# Substitutions in a minibinder against a Companilactobacillus glycosyltransferase

The target, a glycosyltransferase from Companilactobacillus: MTKEAYIIFSKIPEPGYVKTRLQPDLSAEESARVQLIMLNKLIRNSKELSKSMTIFFAYQGFDNLITSRFLSGLPSFIHTFPQKQGSLGMKMSSAIQNVQDQGFGHVILTGSDVPQLNSEIIYKANESLNTNNIVLGPTYDGGYYLFGTSIYNVDPYLNTDISWSTSSVLDTTINLIHESNQKLYLMPTMVDVDFKADLNKVKEYVEE

The starting design, a 71-residue minibinder: MKDEEEDLEKLIKFLKMFLKVLIEEFEKLVKKKENGEEISEDDIEYFMQLLNEVIKLLQDIIEIYERIKKQ

Modelled complex:
């Protein structure tokens, strides 16, 4: 039987360390609160997922005390581990490999910046891996909110020369996947929260 | 000590963030009640988790304060 895992890939919501693009319009405390709200929504949605998937939280913490307190408050079904240092791609690839090394055949990884994300999206992404090697969930700004895999060693698609935080990330990643003759599935495109204007558009999803 | 005072400041900032979230969630539950909407078991569970985190943070803060006071 294929073991299936979902990785929540996120920073610990510490003021001054999260959502720095929002800070021109919001205080450090307000920005961290937005991150906390979005992360908590993912955690709540993961309870249903935990009935059929193993849930991981791959975190980036900045202060040991705050990190310890935040982790201690997570539901007991969530397995936590720190992200490795390095580029975003190296962090994501190593987080996926860490979970794959524990015997999981399907691994779905998402960030916390997309308020539209729900358990049905994660189930669909996982289902797509029955017939595809890689699944991506695009964002309108040219990145992706979801990366999932049924194949071992995703370094060629993640831990490579990618200009992270650019509008070309999605297209570059798609090309790398196709060049490797891997079968790709695309999830619906979504909006991530990067600016105050984006926050206003998705406020009612976050407040749900 | 200085390290304990810094820990206290960090915990207070973190507590303030959780308090604002807890208050917002409470207000959502009140609004549901006023609108005749059902408050789900998941809604209550989430509110209780937030409340428990606030309580734990307060306990940590009190513990550090008591250690500072004894020095």
């Amino acid at each position: 039987m294929t073991k299936e895992a979902y990785i929540i890939f996120s920073k610990i919501p510490e003021p001054g360390y999260v959502k720095t693009r929002l800070q021109p319009d919001l205080s450090a405390e307000e920005s961290a609160r937005v991150q906390l709200i979005m992360l908590n929504k993912l955690i709540r949605n993961s309870k249903e997922l935990s009935k059929s998937m193993t849930i991981f939280f791959a975190y980036q913490g900045f202060d040991n005390l705050i990190t310890s307190r935040f982790l201690s408050g997570l539901p007991s079904f969530i397995h936590t581990f720190p992200q490795k240092q390095g580029s975003l791609g190296m962090k994501m690839s190593s987080a996926i490999q860490n979970v794959q090394d524990q015997g999981f055949g399907h691994v779905i990884l998402t960030g916390s910046d997309v308020p539209q994300l729900n358990s049905e999206i994660i189930y669909k992404a996982n289902e797509s891996l029955n017939t595809n090697n890689i699944v991506l969930g695009p964002t309108y700004d040219g990145g992706y909110y979801l990366f999932g895999t049924s194949i071992y060693n995703v370094d060629p698609y993640l831990n490579t020369d990618i200009s992270w935080s650019t509008s070309s990330v999605l297209d570059t990643t798609i090309n790398l996947i196709h060049e490797s003759n891997q079968k790709l599935y695309l999830m619906p495109t979504m909006v991530d929260v990067d600016f105050k204007a984006d926050l206003n558009k998705v406020k009612e999803y976050v407040e749900e | 000590m200085k390290d304990e005072e810094e820990d206290l400041e960090k915990l207070i900032k973190f507590l303030k963030m959780f308090l604002k979230v807890l208050i917002e969630e409470f207000e959502k539950l009140v609004k549901k009640k006023e609108n005749g909407e059902e408050i789900s078991e998941d809604d209550i569970e989430y509110f209780m988790q937030l409340l428990n985190e606030v309580i734990k943070l307060l306990q940590d803060i009190i513990e550090i304060y008591e250690r500072i006071k004894k020095q």

The site is mostly helical. The binder's first helix lies across a nonpolar patch that includes the target's Leu36, Leu65, Ile66 and Phe70, while its second helix meets the target's Asn40, Arg44, Lys47 and Arg69.

The structures and binding effects described here are plausible, but they are computed rather than measured. Each candidate carries one substitution and is compared with the working design, the best one so far.

## F18M

What happens when methionine replaces Phe18 in the binder's first helix?

F18M is predicted to weaken binding and is not kept. Phe18 rests against the target's Leu36 and Phe70, whereas methionine reaches only Leu36. The binder's Phe14 also loses Phe70, which suggests that the ring at position 18 supports a shared aromatic cluster.

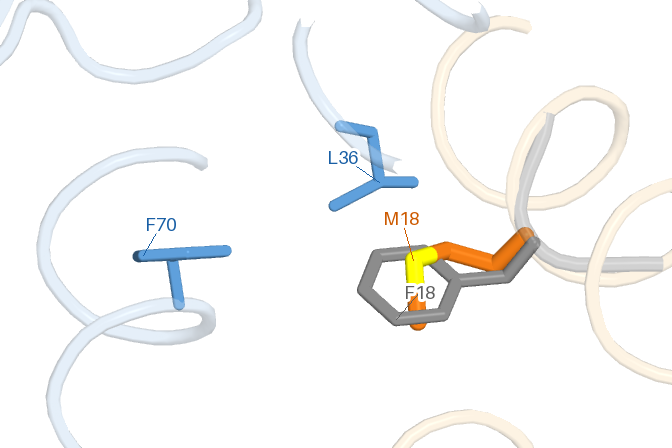
F18M, with the old side chain in gray, the new one in orange, and the target's Leu36 and Phe70 in blue. The close-ups each come from a single predicted structure, whose polar contacts are dashed; the text goes by what most predictions agree on, which may be fewer bonds.

## L11A

How does alanine fare in place of Leu11 in the first helix?

L11A is expected to reduce affinity sharply, so leucine stays. Leu11 sits against the target's Leu65, but alanine only grazes Leu65 and Ile66. The binder's Asp7 loses Leu65 too. A methyl group is probably too small to cover this nonpolar spot.

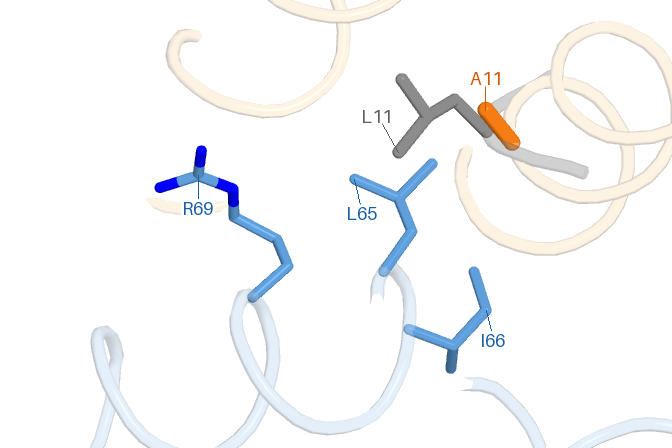
L11A beside the target's Leu65, Ile66 and Arg69.

## F18L

What does leucine do at the binder's position 18?

The predicted effect of F18L is strongly negative, and Phe18 remains. Leucine loses the target's Phe70 and hardly reaches Leu36, while the binder's Phe14 again parts from Phe70. Since methionine and leucine are both nonpolar, the ring's size and shape seem to matter.

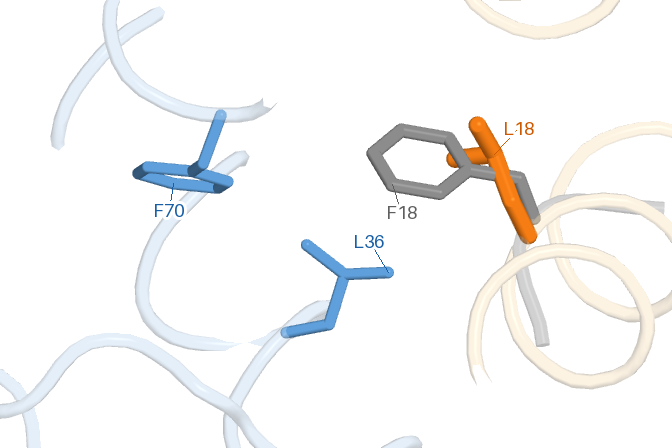
F18L with the target's Leu36 and Phe70.

## E27R

What follows from reversing the charge of Glu27 in the first helix?

E27R is expected to enhance affinity, and this candidate becomes the working design. Neither side chain has a lasting contact with the target. Elsewhere, the binder's Met17 gains the target's Pro15, and the binder's Glu24 loses its salt bridge to the target's Arg33. These shifts do not clearly explain the gain; longer-range electrostatics may contribute.

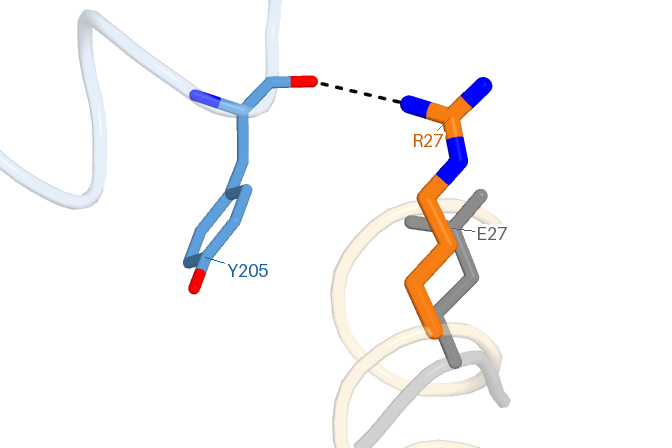
E27R shown with the target's Tyr205.

## Q49V

How does valine compare with Gln49 in the second helix?

Q49V leaves predicted binding about the same and is not adopted. Glutamine only brushes the target's Gly73, and valine makes no consistent contact, so there appears to be little at stake.

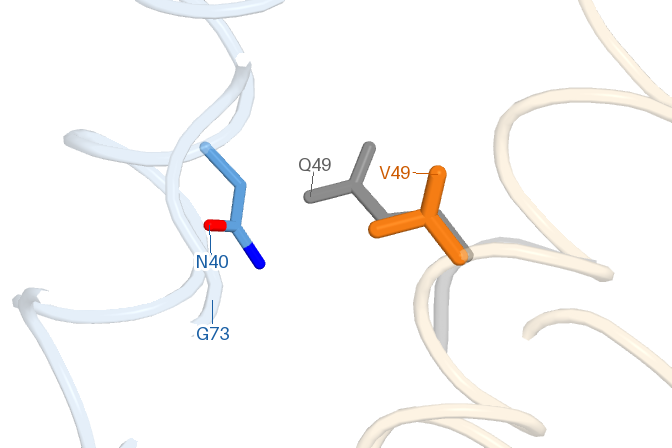
Q49V with the target's Asn40 and Gly73.

## E53H

What if histidine replaces Glu53 in the second helix?

The predicted effect of E53H is neutral, so the working design stands. There, Glu53 forms a salt bridge with the target's Arg69. Histidine instead hydrogen-bonds to that residue's backbone and leans on the target's Phe70 and Gly73. The old and new interactions may be of similar worth.

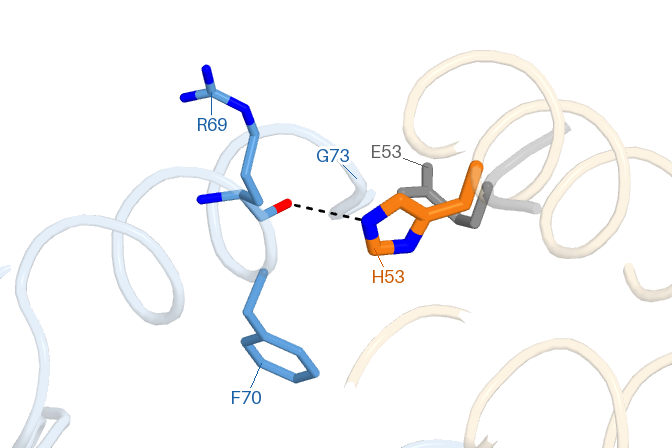
E53H alongside the target's Arg69, Phe70 and Gly73.

## K16Y

What comes of exchanging Lys16 in the first helix for tyrosine?

By the model, K16Y is about as likely to bind as the working design, and it is set aside. Lysine has no stable partner on the target, while tyrosine lies against the target's Glu29. That added contact seems to contribute little.

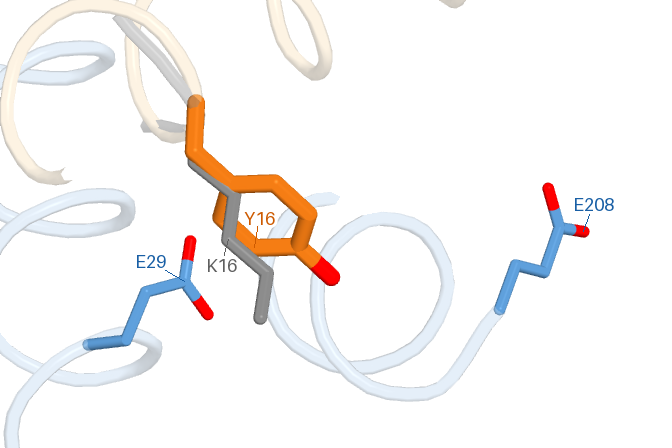
K16Y with the target's Glu29 and Glu208.

## E53L

How does leucine fare at the binder's position 53?

E53L is expected to leave affinity essentially unchanged and is not kept. Leucine trades the salt bridge to the target's Arg69 for packing against the same residue. The charge pair therefore looks replaceable.

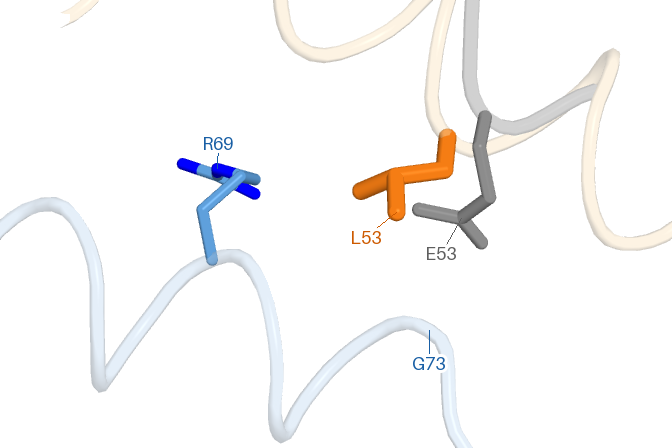
E53L beside the target's Arg69 and Gly73.

## L11S

What happens with serine at the binder's position 11?

L11S is predicted to weaken binding greatly and is discarded. Serine scarcely meets the target's Leu65, which leucine covers, and the binder's Glu53 loses its salt bridge to the target's Arg69. Alanine and serine together point to a need for nonpolar bulk here.

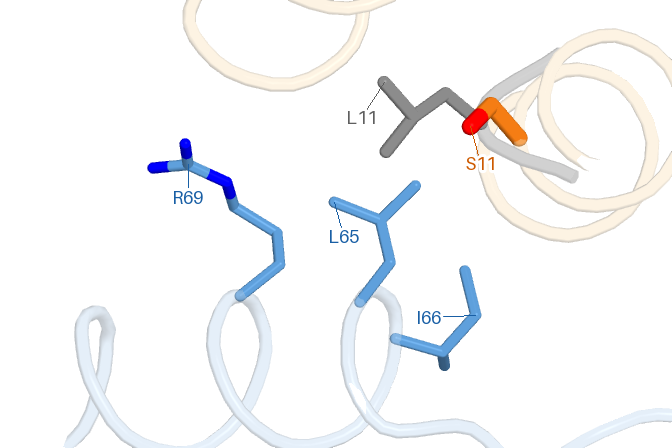
L11S with the target's Leu65, Ile66 and Arg69.

## V21R

What does arginine do in place of Val21 in the first helix?

V21R is far less likely to bind, by the model, so valine stays. Val21 nestles against the target's Arg33 and Ile37. The candidate cannot be placed reliably on the target, leaving its contacts unknown. A long, positive side chain could plausibly crowd this spot and repel Arg33.

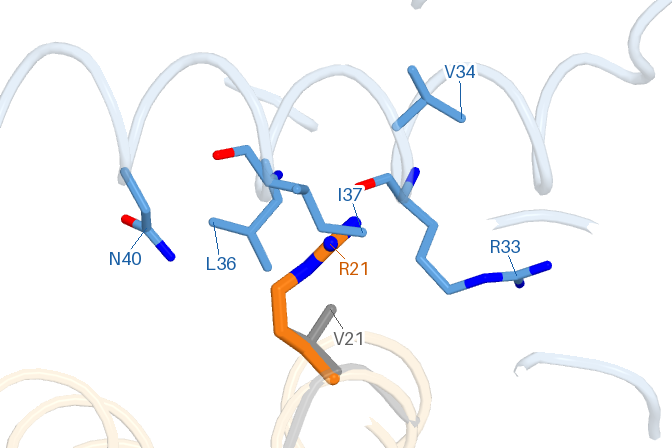
V21R overlaid on the working design's pose, with the target's Arg33, Leu36, Ile37 and Asn40.

## V21P

How does proline fare at the same binder position?

The predicted effect of V21P is strongly negative, and it is dropped. Proline keeps the target's Arg33 but loses Ile37, and the binder's Tyr46 no longer hydrogen-bonds to the target's Asn40. Lacking a backbone amide hydrogen, proline may distort the helix and unsettle the wider interface.

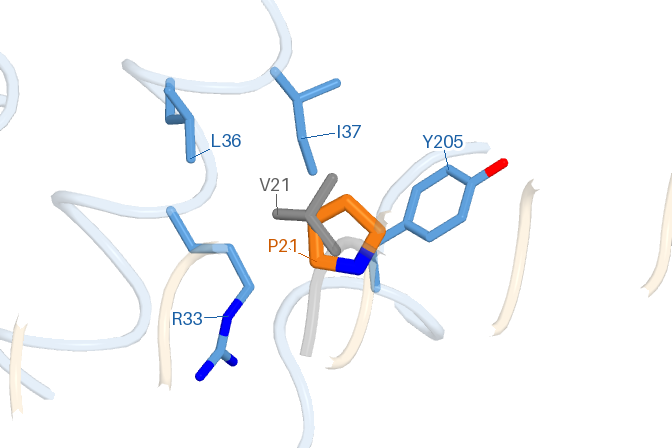
V21P among the target's Arg33, Leu36, Ile37 and Tyr205.

## D7E

What follows from lengthening Asp7 in the first helix to glutamate?

D7E is expected to reduce affinity and is not carried forward. Both side chains touch the target's Leu65. However, the binder's Lys10 loses the target's Ile66, and the binder's Glu53 loses its salt bridge to the target's Arg69. The cost may therefore be indirect.

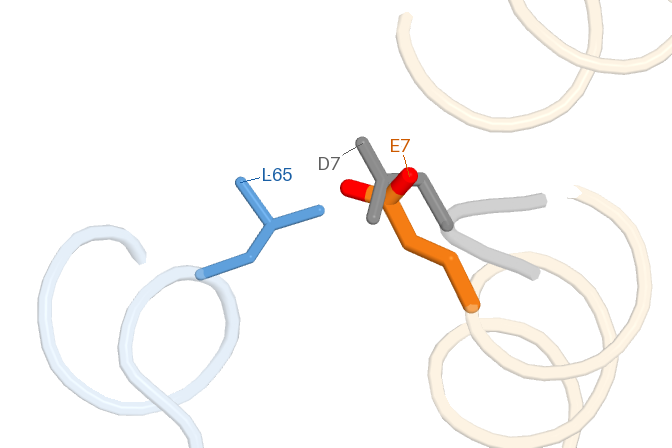
D7E next to the target's Leu65.

## L57F

How does phenylalanine compare with Leu57 in the second helix?

L57F is predicted to weaken binding, so leucine remains. Either residue lies against the target's Arg69, and with the substitution the binder's Phe14 even gains the target's Pro13 and Glu14. The contacts do not account for the loss.

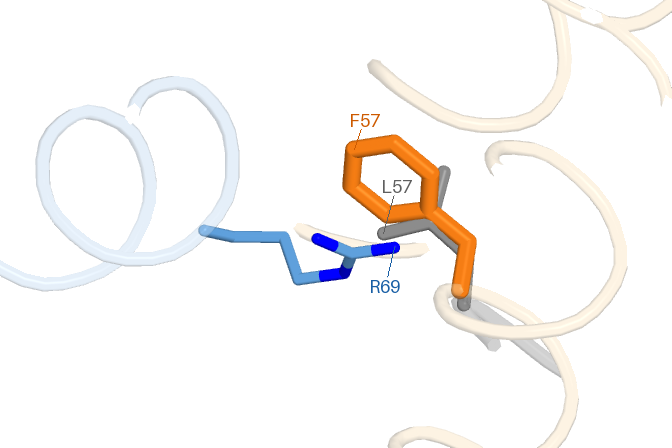
L57F beside the target's Arg69.

## K20W

What if tryptophan replaces Lys20 in the first helix?

Predicted affinity hardly moves with K20W, which is not adopted. Lysine rests on the target's Arg33, bringing like charges together. Tryptophan keeps the contact without the charge, while the binder's Val21 exchanges the target's Arg33 for Leu36. Any relief from repulsion seems small or offset.

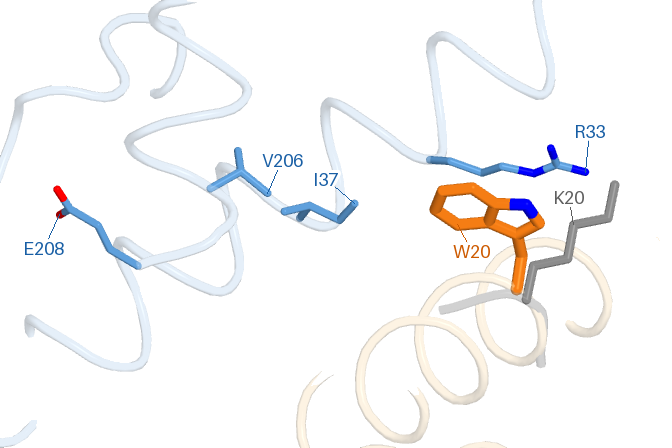
K20W with the target's Arg33, Ile37, Val206 and Glu208.

## M17K

What comes of putting lysine in place of Met17 in the first helix?

M17K is expected to reduce affinity severely and is rejected. Met17 fits among the target's Pro13, Pro15, Ala32, Arg33 and Leu36. No dependable bound arrangement emerges for lysine. Burying a positive charge in this largely nonpolar pocket, next to Arg33, is the likely difficulty.

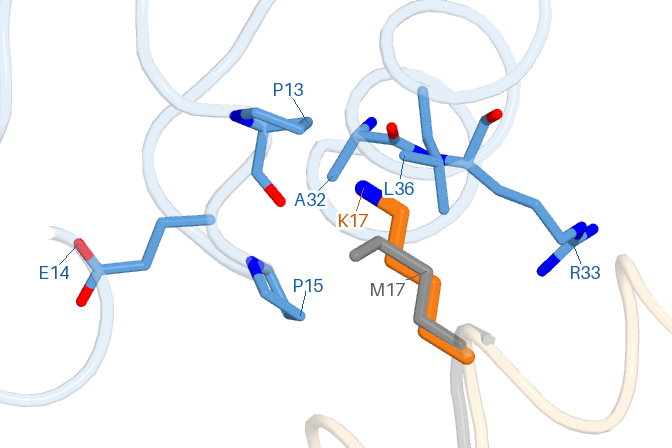
M17K overlaid on the working design's pose, with the target's Pro13, Pro15, Ala32, Arg33 and Leu36.

## K20Q

How does glutamine fare at the binder's position 20?

K20Q has a neutral predicted effect, and lysine stays. Glutamine still lies against the target's Arg33 and replaces the like-charge pairing with a hydrogen bond. As with tryptophan, removing the charge brings no clear benefit, suggesting a tolerant position.

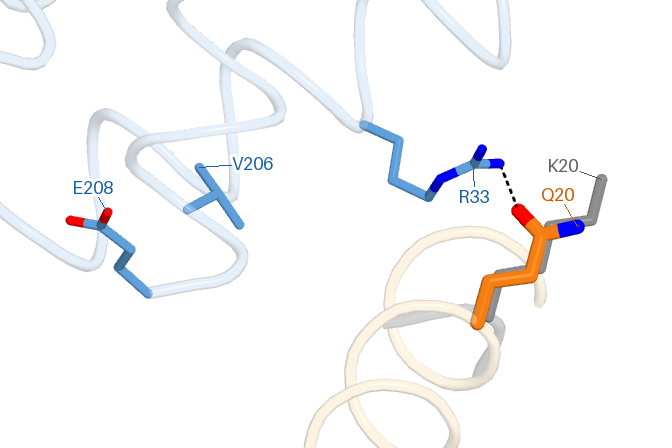
K20Q with the target's Arg33, Val206 and Glu208.

## E53R

What does arginine do at the binder's position 53?

E53R is predicted to strengthen binding and joins E27R in the working design. The salt bridge to the target's Arg69 gives way to packing against the target's Phe70 and Gly73, with hydrogen bonds to their backbone. The binder's Asp60 also settles against Arg69.

Histidine touches Phe70 and Gly73 without a predicted gain, so packing alone is an unlikely explanation. Arginine's reach and its ability to donate hydrogen bonds to these particular backbone carbonyls may make the difference.

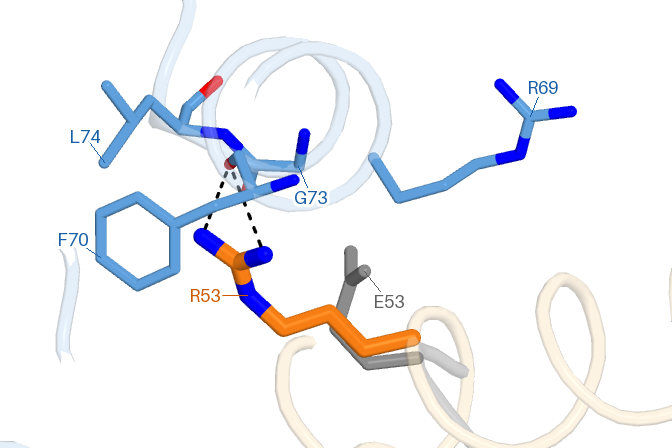
E53R alongside the target's Arg69, Phe70, Gly73 and Leu74.

## M17V

What happens with valine at the binder's position 17?

M17V is expected to bind about as well as the working design and is not kept. Like methionine, valine meets the target's Ala32, Arg33 and Leu36, but it touches Pro15 instead of Pro13. Taken with the lysine result, this suggests that nonpolar character matters more here than length.

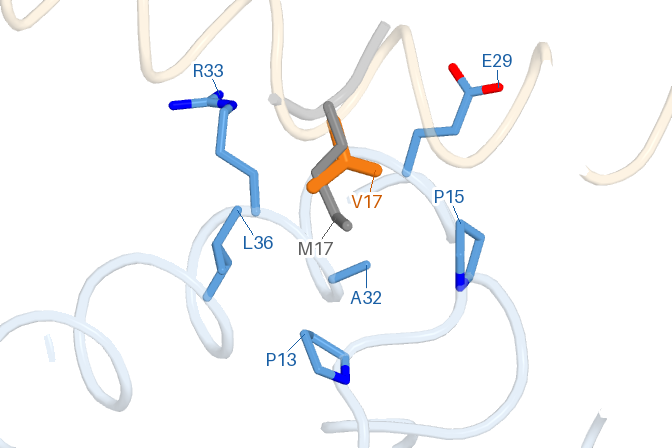
M17V among the target's Pro13, Pro15, Ala32, Arg33 and Leu36.

## E27R+E53R

The best design overall is E27R+E53R, which by the model is far more likely to bind than the starting design.

Its sequence: MKDEEEDLEKLIKFLKMFLKVLIEEFRKLVKKKENGEEISEDDIEYFMQLLNRVIKLLQDIIEIYERIKKQ

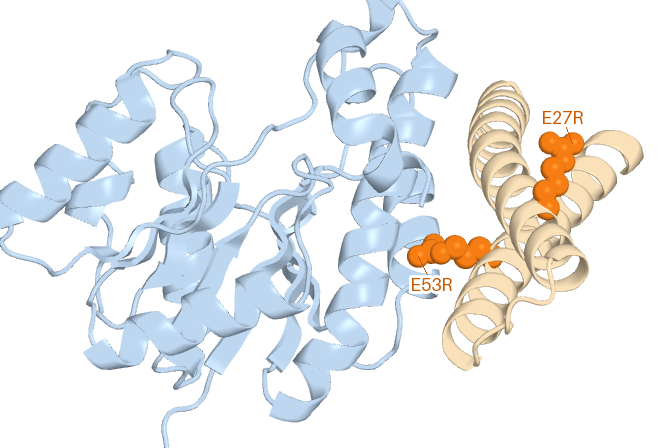
The whole E27R+E53R complex, with the target in pale blue, the binder in pale orange and the substituted side chains as orange spheres.

## What this target wants from a binder

The predictions favor a nonpolar face on the binder's first helix: a leucine-sized residue at 11 against the target's Leu65, phenylalanine at 18 against its Leu36 and Phe70, methionine or valine at 17, and compact valine at 21.

On the second helix, they favor arginine at 53, reaching the target's backbone at Phe70 and Gly73. The modelled interface also retains salt bridges from the binder's Asp42, Asp43, Glu45 and Asp60 to the target's Arg44, Lys47 and Arg69, and a hydrogen bond from the binder's Tyr46 to the target's Asn40, though no candidate substitutes these residues. Arginine is preferred to glutamate at binder position 27 for unclear reasons, and positions 16, 20 and 49 appear tolerant.

The predictions argue against small residues at binder position 11, methionine or leucine at 18, positive charge at 17 or 21, and proline at 21. They also disfavor enlarging Asp7 to glutamate or Leu57 to phenylalanine, even though both substitutions keep their local contact.